Reading a Nanobody Interface on an Asticcacaulis DUF736 Protein

A binder that covers exposed strands and their flanking loops must suit two kinds of chemistry at once. On the DUF736 domain-containing protein from Asticcacaulis, aromatic and aliphatic side chains lie among charged ones, so burying the nonpolar surface risks stripping water from polar groups that then need new partners. All structures and binding effects described here are predicted, not measured.

Target sequence: MSIIGTFVKSDSGYTGNVKTVNLNFKVRLSPIENPSKDGPQFRAYSGPAEIGAGWARTAENSREYISLKLDDPSFVAPIYASLFASDDGETYNLLWTRPQAK

Starting nanobody: QVQLQESGGGLVQAGGSLRLSCAASGNTDNIIGMGWYRQAPGKEREFVAGIFWGGGSNYADSVKGRFTISRDNAKNTVYLQMNSLKPEDTAVYYCAVLKPVYGDPAKDIYYWGQGTQVTVSS

The two are predicted to dock like this:
Amino acid sequence: MSIIGTFVKSDSGYTGNVKTVNLNFKVRLSPIENPSKDGPQFRAYSGPAEIGAGWARTAENSREYISLKLDDPSFVAPIYASLFASDDGETYNLLWTRPQAK
Amino acid sequence: QVQLQESGGGLVQAGGSLRLSCAASGNTDNIIGMGWYRQAPGKEREFVAGIFWGGGSNYADSVKGRFTISRDNAKNTVYLQMNSLKPEDTAVYYCAVLKPVYGDPAKDIYYWGQGTQVTVSS
């Protein structure tokens, strides 16, 4: 697993990037108004392109984190990652884990 | 799939210290967090401290400044250093592991240890 991006929070959501060996793109997470019960709380964009969604998660009454799914026709497979606040409280780290086949 | 081995509990006088350990084994791939919870007699289980692999640690207000969570990346092990212990800290302390559900970003899975008793006498 690895950190593949750094984000900052604002009143309008989160902004940051994904940077890997072959990927380098900006990401904006925009809040969804009136999200459905089990649906995402954020839409993810890179420029004008909608590339995914984010689900706010609370770890058993601990800190919140955001679970992301990013997908684009140019990706070999969807990117699943989790967004956590760093200890400085101002930046957020995007943690990628390799999916296990089931 | 994930086995948790807790250790370090026991009996201690008020004002004393204990250090809890929790080692995860088995299918430890894709662990994104570990933490400690506690349950006192007659009460619901409550969060104590947690640490995420993406960064950051978090504490319940009742333990801030007295307890410190840390991890050993090489061993999938977390520690809870408990200082300035009070009788109200008496509880069974449970280790927990958080993993994501592959392909389902709306879900996650917790794995729980069997617990270790901490008793603080006045």

Numbering runs sequentially along each chain and follows no antibody scheme. Substitutions are always in the binder, and target residues are labelled as such. Each variant is made from, and compared with, the parent, meaning the best design so far.

1. For the G103→F, A106→E variant, predicted affinity relative to the parent falls sharply. In CDR3, G103 only grazes target Y80, while A106 rests on target W55 and hydrogen-bonds to the backbone of target R57. The variant has no reliable pose. Added bulk or charge may disturb the loop, but the two effects cannot be separated.

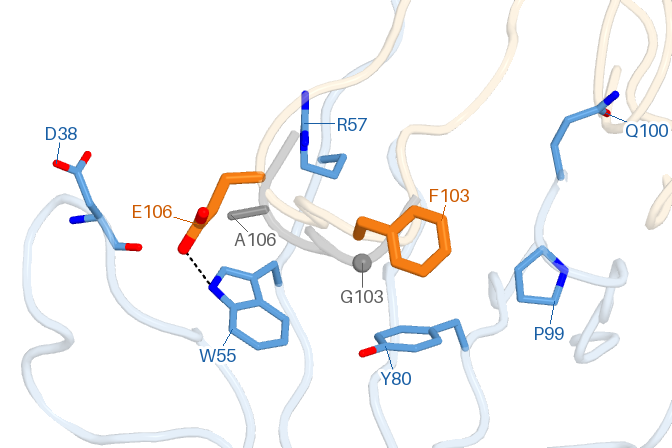
A106→E and G103→F near target W55, R57 and Y80, with old side chains gray, new ones orange and target residues blue. The close-ups each come from a single predicted structure, whose polar contacts are dashed; a bond that most other predictions lack is treated as absent in the text.

2. G56→R with S57→E — predicted call: far worse. In CDR2, G56 lies at the edge of target R63, A85 and D87, and the S57 backbone hydrogen-bonds to target D87. No dependable complex emerges. Glutamate could be repelled by that aspartate, or the turn may need the flexibility of glycine.

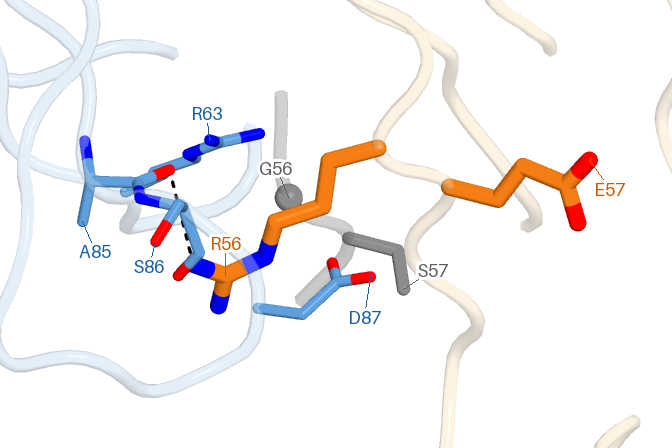
G56→R and S57→E near target R63, A85 and D87.

3. Predicted binding verdict, F52→Y and A106→L in the binder: greatly worsened. F52 of CDR2 packs against target A59, R63, Y65 and F84, and A106 against target W55. Both side chains grow, and leucine might crowd the tryptophan, but with the pose uncertain neither substitution can be singled out.

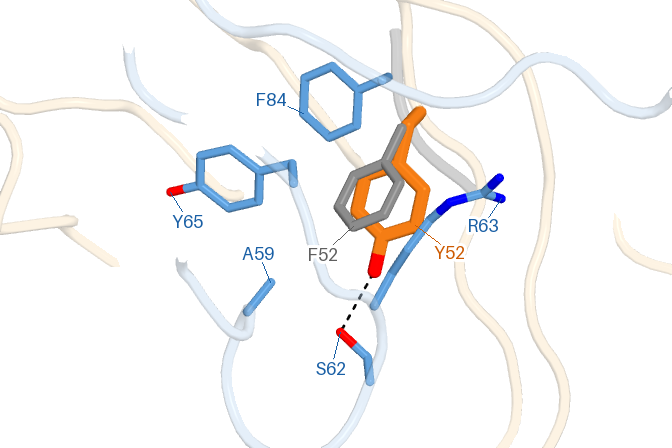
F52→Y among target A59, R63, Y65 and F84.

4. The binder with A106→G and Y110→I is predicted to roughly match the parent. Glycine gives up the contact with target W55 and the backbone bond to target R57, which binder P105 now makes instead. In CDR3, I110 still covers target A59 and E60 without the tyrosine's hydrogen bond. Binder D108 loses its salt bridge to target R57, and small packing gains elsewhere may offset the losses. The parent is retained.

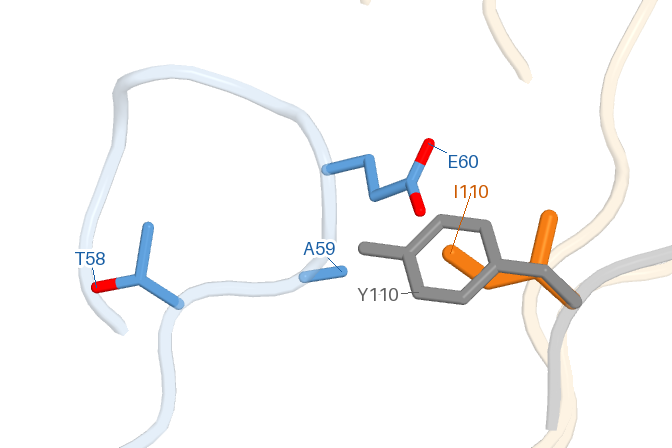
Y110→I beside target T58, A59 and E60.

5. For the F52→S, G56→E variant, modelled affinity drops far below the parent's. Serine removes the ring that lies against target Y65 and F84, while glutamate brings negative charge near target D87. Either could plausibly explain why the binder finds no convincing pose.

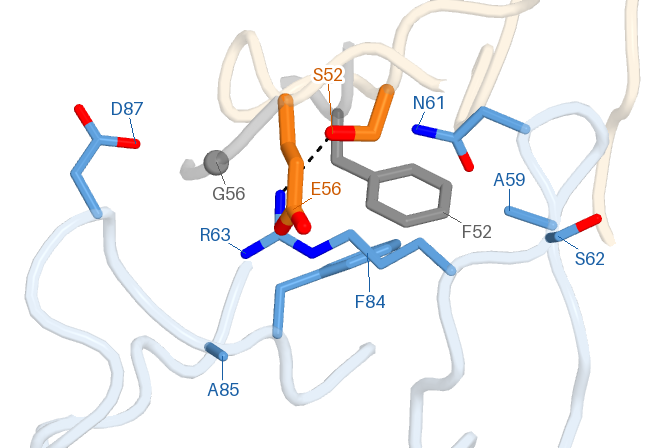
G56→E and F52→S near target R63, F84 and D87.

6. N30→S with G56→E — computed call: much worse. N30 in CDR1 touches target T97 and hydrogen-bonds to the backbone of target R98, which a shorter serine may not reach. The pose is again unresolved. Position 56 has now fared badly with either charge, suggesting a preference for glycine, although a second substitution always accompanies it.

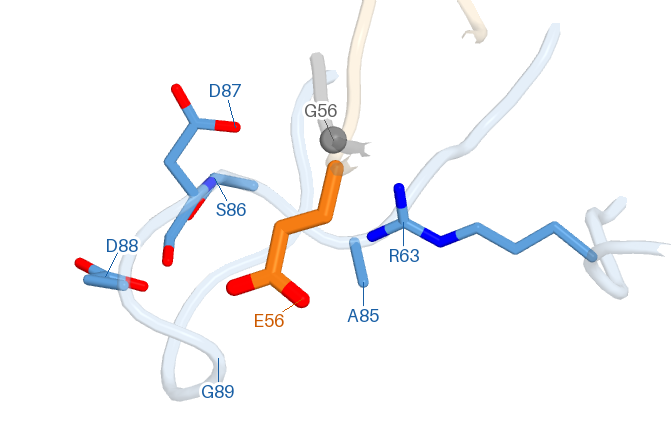
G56→E near target R63, A85, D87 and D88.

7. Predicted binding verdict, D29→S and Y110→F in the binder: improved. Serine in CDR1 keeps the hydrogen bond to target Q100 without carrying a charge. Phenylalanine keeps the packing on target A59 and E60 but drops the bond to the E60 backbone, which framework residue Y37 takes over, while framework R45 loses its salt bridge to target E60. Fewer polar groups to desolvate may explain the gain. Both substitutions pass into the new parent.

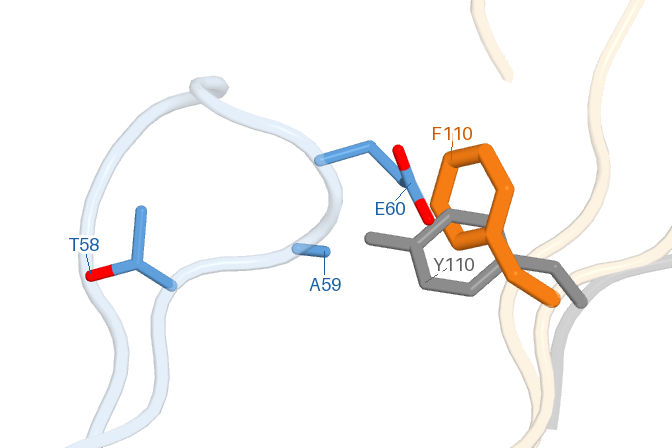
Y110→F beside target T58, A59 and E60.

8. The binder with S29→D and D108→L is expected to underperform the parent by a wide margin. D108 in CDR3 forms a salt bridge with target R57 and a hydrogen bond with target Y65, and leucine can make neither. No trustworthy pose results. Since the starting design docks with aspartate at 29, D108→L is the likelier cause.

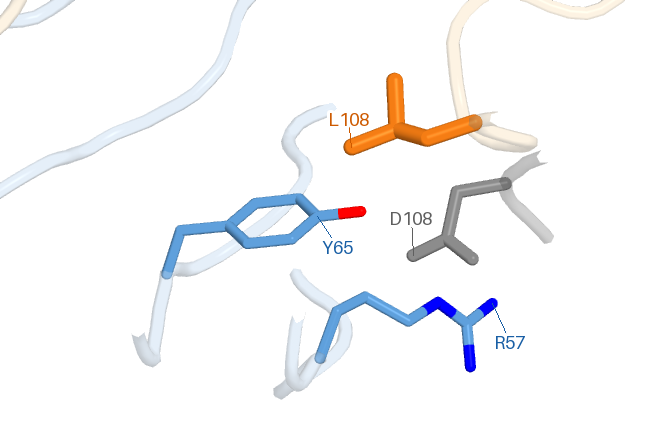
D108→L beside target R57 and Y65.

9. For the I32→L, F52→Y variant, predicted affinity rises above the parent's. L32 in CDR1 stays on target Y65 and F84 but leaves target L95. Y52 remains against target R63 and F84, exchanging contact with target Y65 for a hydrogen bond to the R63 backbone. Its hydroxyl thus appears to find a partner, which casts suspicion on A106→L in variant 3, though the backgrounds differ. This pair is carried forward.

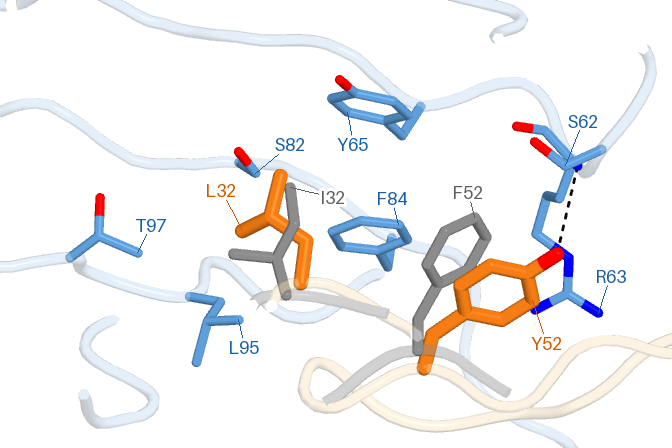
I32→L and F52→Y among target R63, Y65, F84 and L95.

10. L32→I with F110→Y — predicted call: far worse. These reversions restore the packing on target L95 and the hydrogen bond to the target E60 backbone, while binder P105 loses touch with target K69. The contacts do not account for so large a decline, a reminder that regaining an interaction need not improve a design.

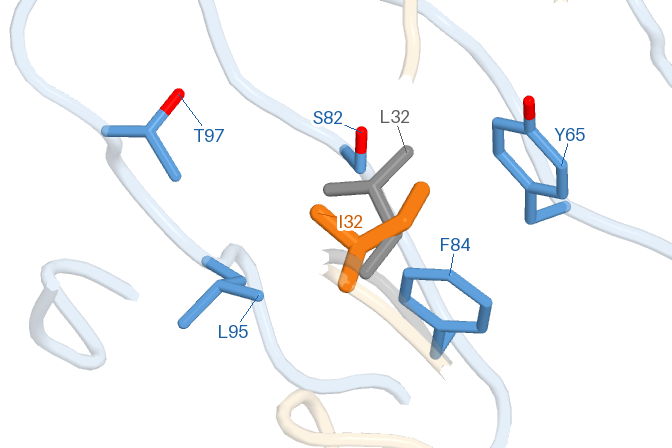
L32→I near target Y65, F84 and L95.

11. Modelled binding verdict, S29→G and L32→F in the binder: sharply worsened. Glycine has no side chain to offer target Q100, and a rigid phenyl ring may not fit where leucine meets target Y65 and F84. Both explanations remain tentative because the complex cannot be placed with confidence.

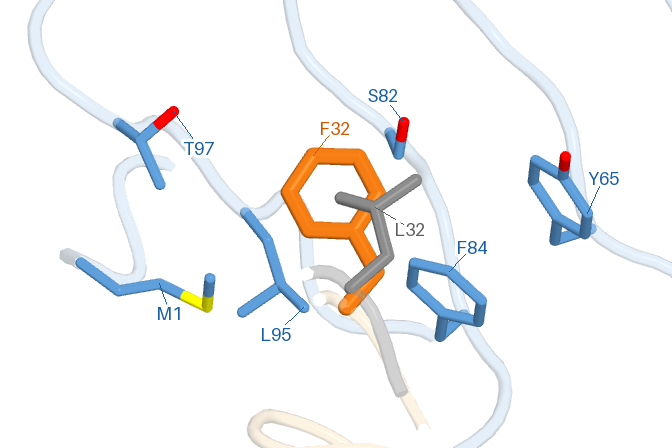
L32→F near target Y65, F84 and L95.

12. The binder with S29→H and N58→D is predicted to underperform the parent. Histidine touches target Q100 but loses serine's hydrogen bond. In CDR2, D58 keeps the asparagine's packing on target R63 and adds a salt bridge, while binder P105 slips off target Y80. An exposed ion pair competes with water, and this one may be worth too little to cover the losses.

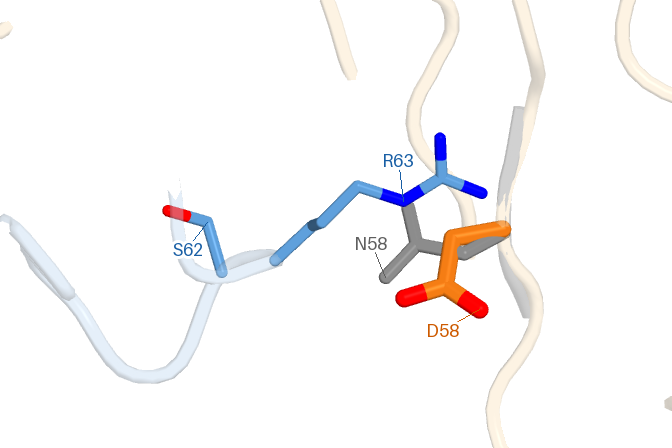
N58→D beside target S62 and R63.

13. For the I31→N, L98→V variant, computed affinity falls steeply from the parent's. I31 in CDR1 only brushes target M1, whereas L98 in CDR3 packs against target Y65. The variant's pose is unreliable. Valine may be too short to reach the tyrosine, or a polar residue at 31 may unsettle CDR1.

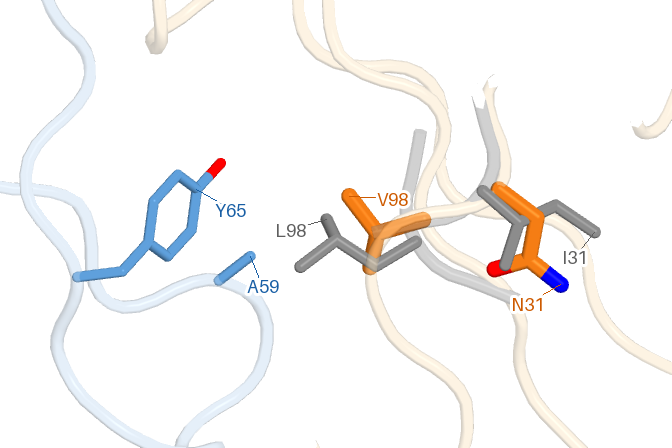
L98→V and I31→N overlaid on the parent's pose, with target A59 and Y65.

14. L32→I with P105→G — predicted call: much worse. Isoleucine again reaches target L95. P105 in CDR3 packs on target W55, K69 and Y80 and makes a backbone bond to target S67, all of which glycine trades for a backbone bond to target D38. The loop rearranges: binder A106 leaves target W55, and binder Y102 moves from target P99 to target S67, A81 and S82. Losing proline's rigidity and packing is a plausible cause, but L32→I also appears in the poor variant 10.

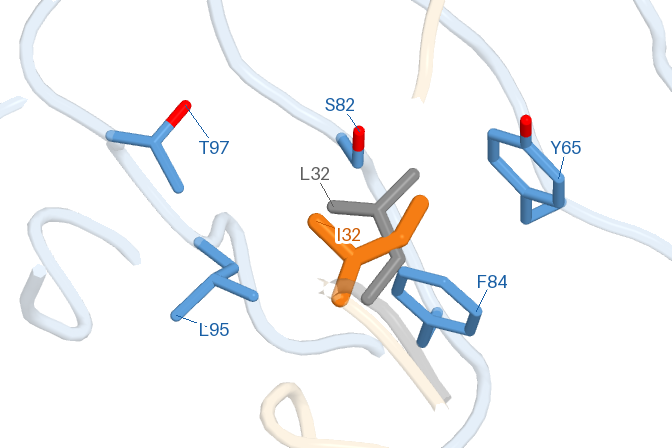
L32→I near target Y65, S82, F84 and L95.

15. Predicted binding verdict, Y102→S and F110→L in the binder: improved. Y102 in CDR3 lies against target P99 and Q100. Serine releases the proline, stays on the glutamine and gains a hydrogen bond to its backbone. L110 covers target A59 and E60 as phenylalanine does, so a ring seems unnecessary there. The two substitutions share the credit and enter the parent together.

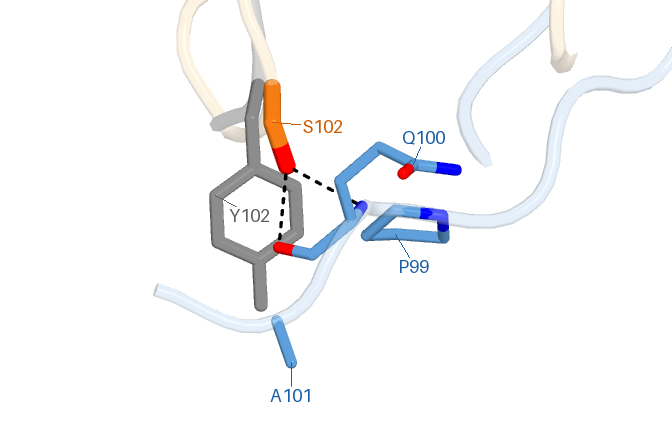
Y102→S beside target P99, Q100 and A101.

16. The binder with N58→L and A106→E is expected to fall well short of the parent. L58 touches target S62 as well as R63, and E106 keeps alanine's contacts with target W55 and R57. However, binder Y37 and L110 both lose their hold on target A59. A carboxylate against tryptophan may be costly to desolvate, consistent with variant 1, although the leucine could also contribute.

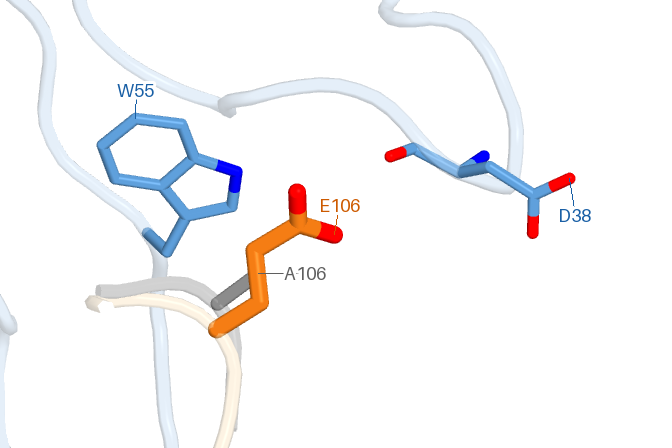
A106→E near target D38 and W55.

17. For the G54→A, D108→N variant, predicted affinity is far lower than the parent's. The G54 backbone in CDR2 hydrogen-bonds to target N93, and even a methyl group could strain such a turn. Asparagine preserves the shape of D108 but removes the charge that pairs with target R57. No credible pose remains to distinguish these possibilities.

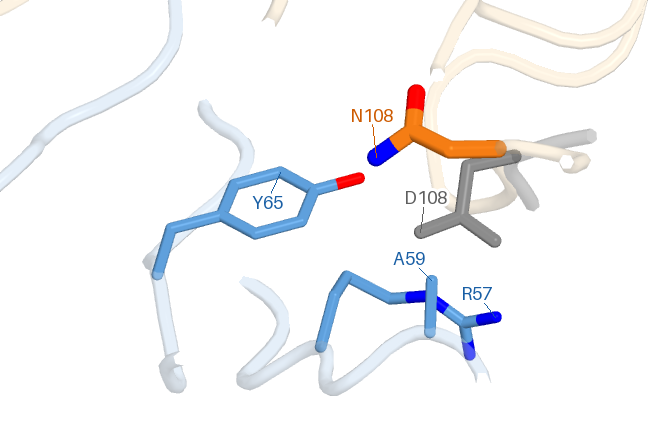
D108→N overlaid on the parent's pose, with target R57, A59 and Y65.

18. L98→K with P105→F — computed call: far worse. Lysine places a charge where leucine meets target Y65. Phenylalanine frees the backbone and adds bulk where proline fits against target W55, K69 and Y80. The binding geometry is uncertain, so damage to either nonpolar contact is only an inference.

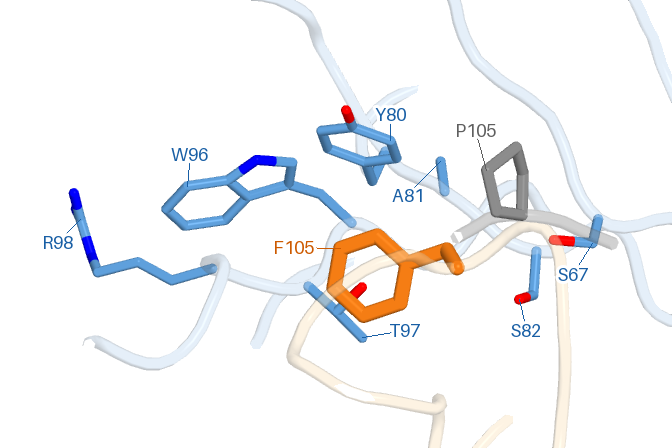
P105→F overlaid on the parent's pose, with target S67, Y80 and S82.

The best design overall is variant 15, which carries D29→S, I32→L, F52→Y, Y102→S and Y110→L. It is predicted to bind far better than the starting nanobody, with a confidently modelled interface that again includes the salt bridge from binder R45 to target E60.

Final nanobody: QVQLQESGGGLVQAGGSLRLSCAASGNTSNILGMGWYRQAPGKEREFVAGIYWGGGSNYADSVKGRFTISRDNAKNTVYLQMNSLKPEDTAVYYCAVLKPVSGDPAKDILYWGQGTQVTVSS

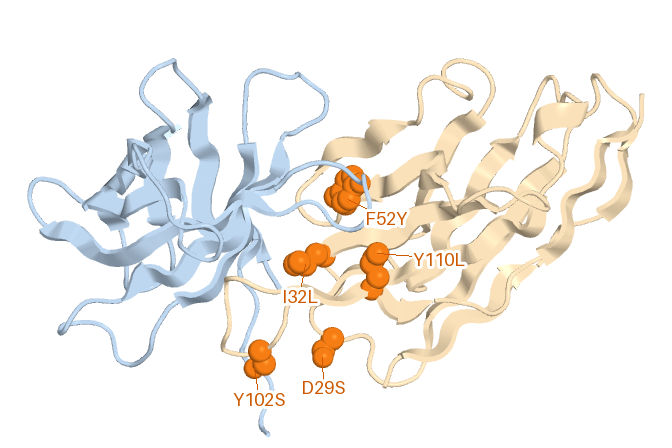
The whole final complex, with the target pale blue, the binder pale orange and side chains that differ from the start as orange spheres.

What does this target want from a binder? Because every substitution comes paired with another, preferences at single positions remain inferences. The predictions favor nonpolar cover for the aromatic strand residues: binder L32 on target Y65 and F84, L98 on target Y65, and P105 with a small A106 on target W55. Position 52 suits an aromatic ring against target F84, with tyrosine also bonding to the target R63 backbone. At 110, leucine is enough to cover target A59 and E60, alongside framework Y37, R45 and W112.

Among polar contacts, the predictions favor aspartate at binder 108, facing target R57 and Y65, and small neutral hydrogen-bonding residues along the target's terminal loop: serines at 29 and 102 for target Q100, and asparagine at 30 for the target R98 backbone. They also favor keeping binder G54, G56, S57 and N58 in CDR2. The changes they argue against are charge at binder 56, bulk or charge at 106, loss of the charge at 108, a return to isoleucine at 32 in the later designs, and replacement of L98 or P105.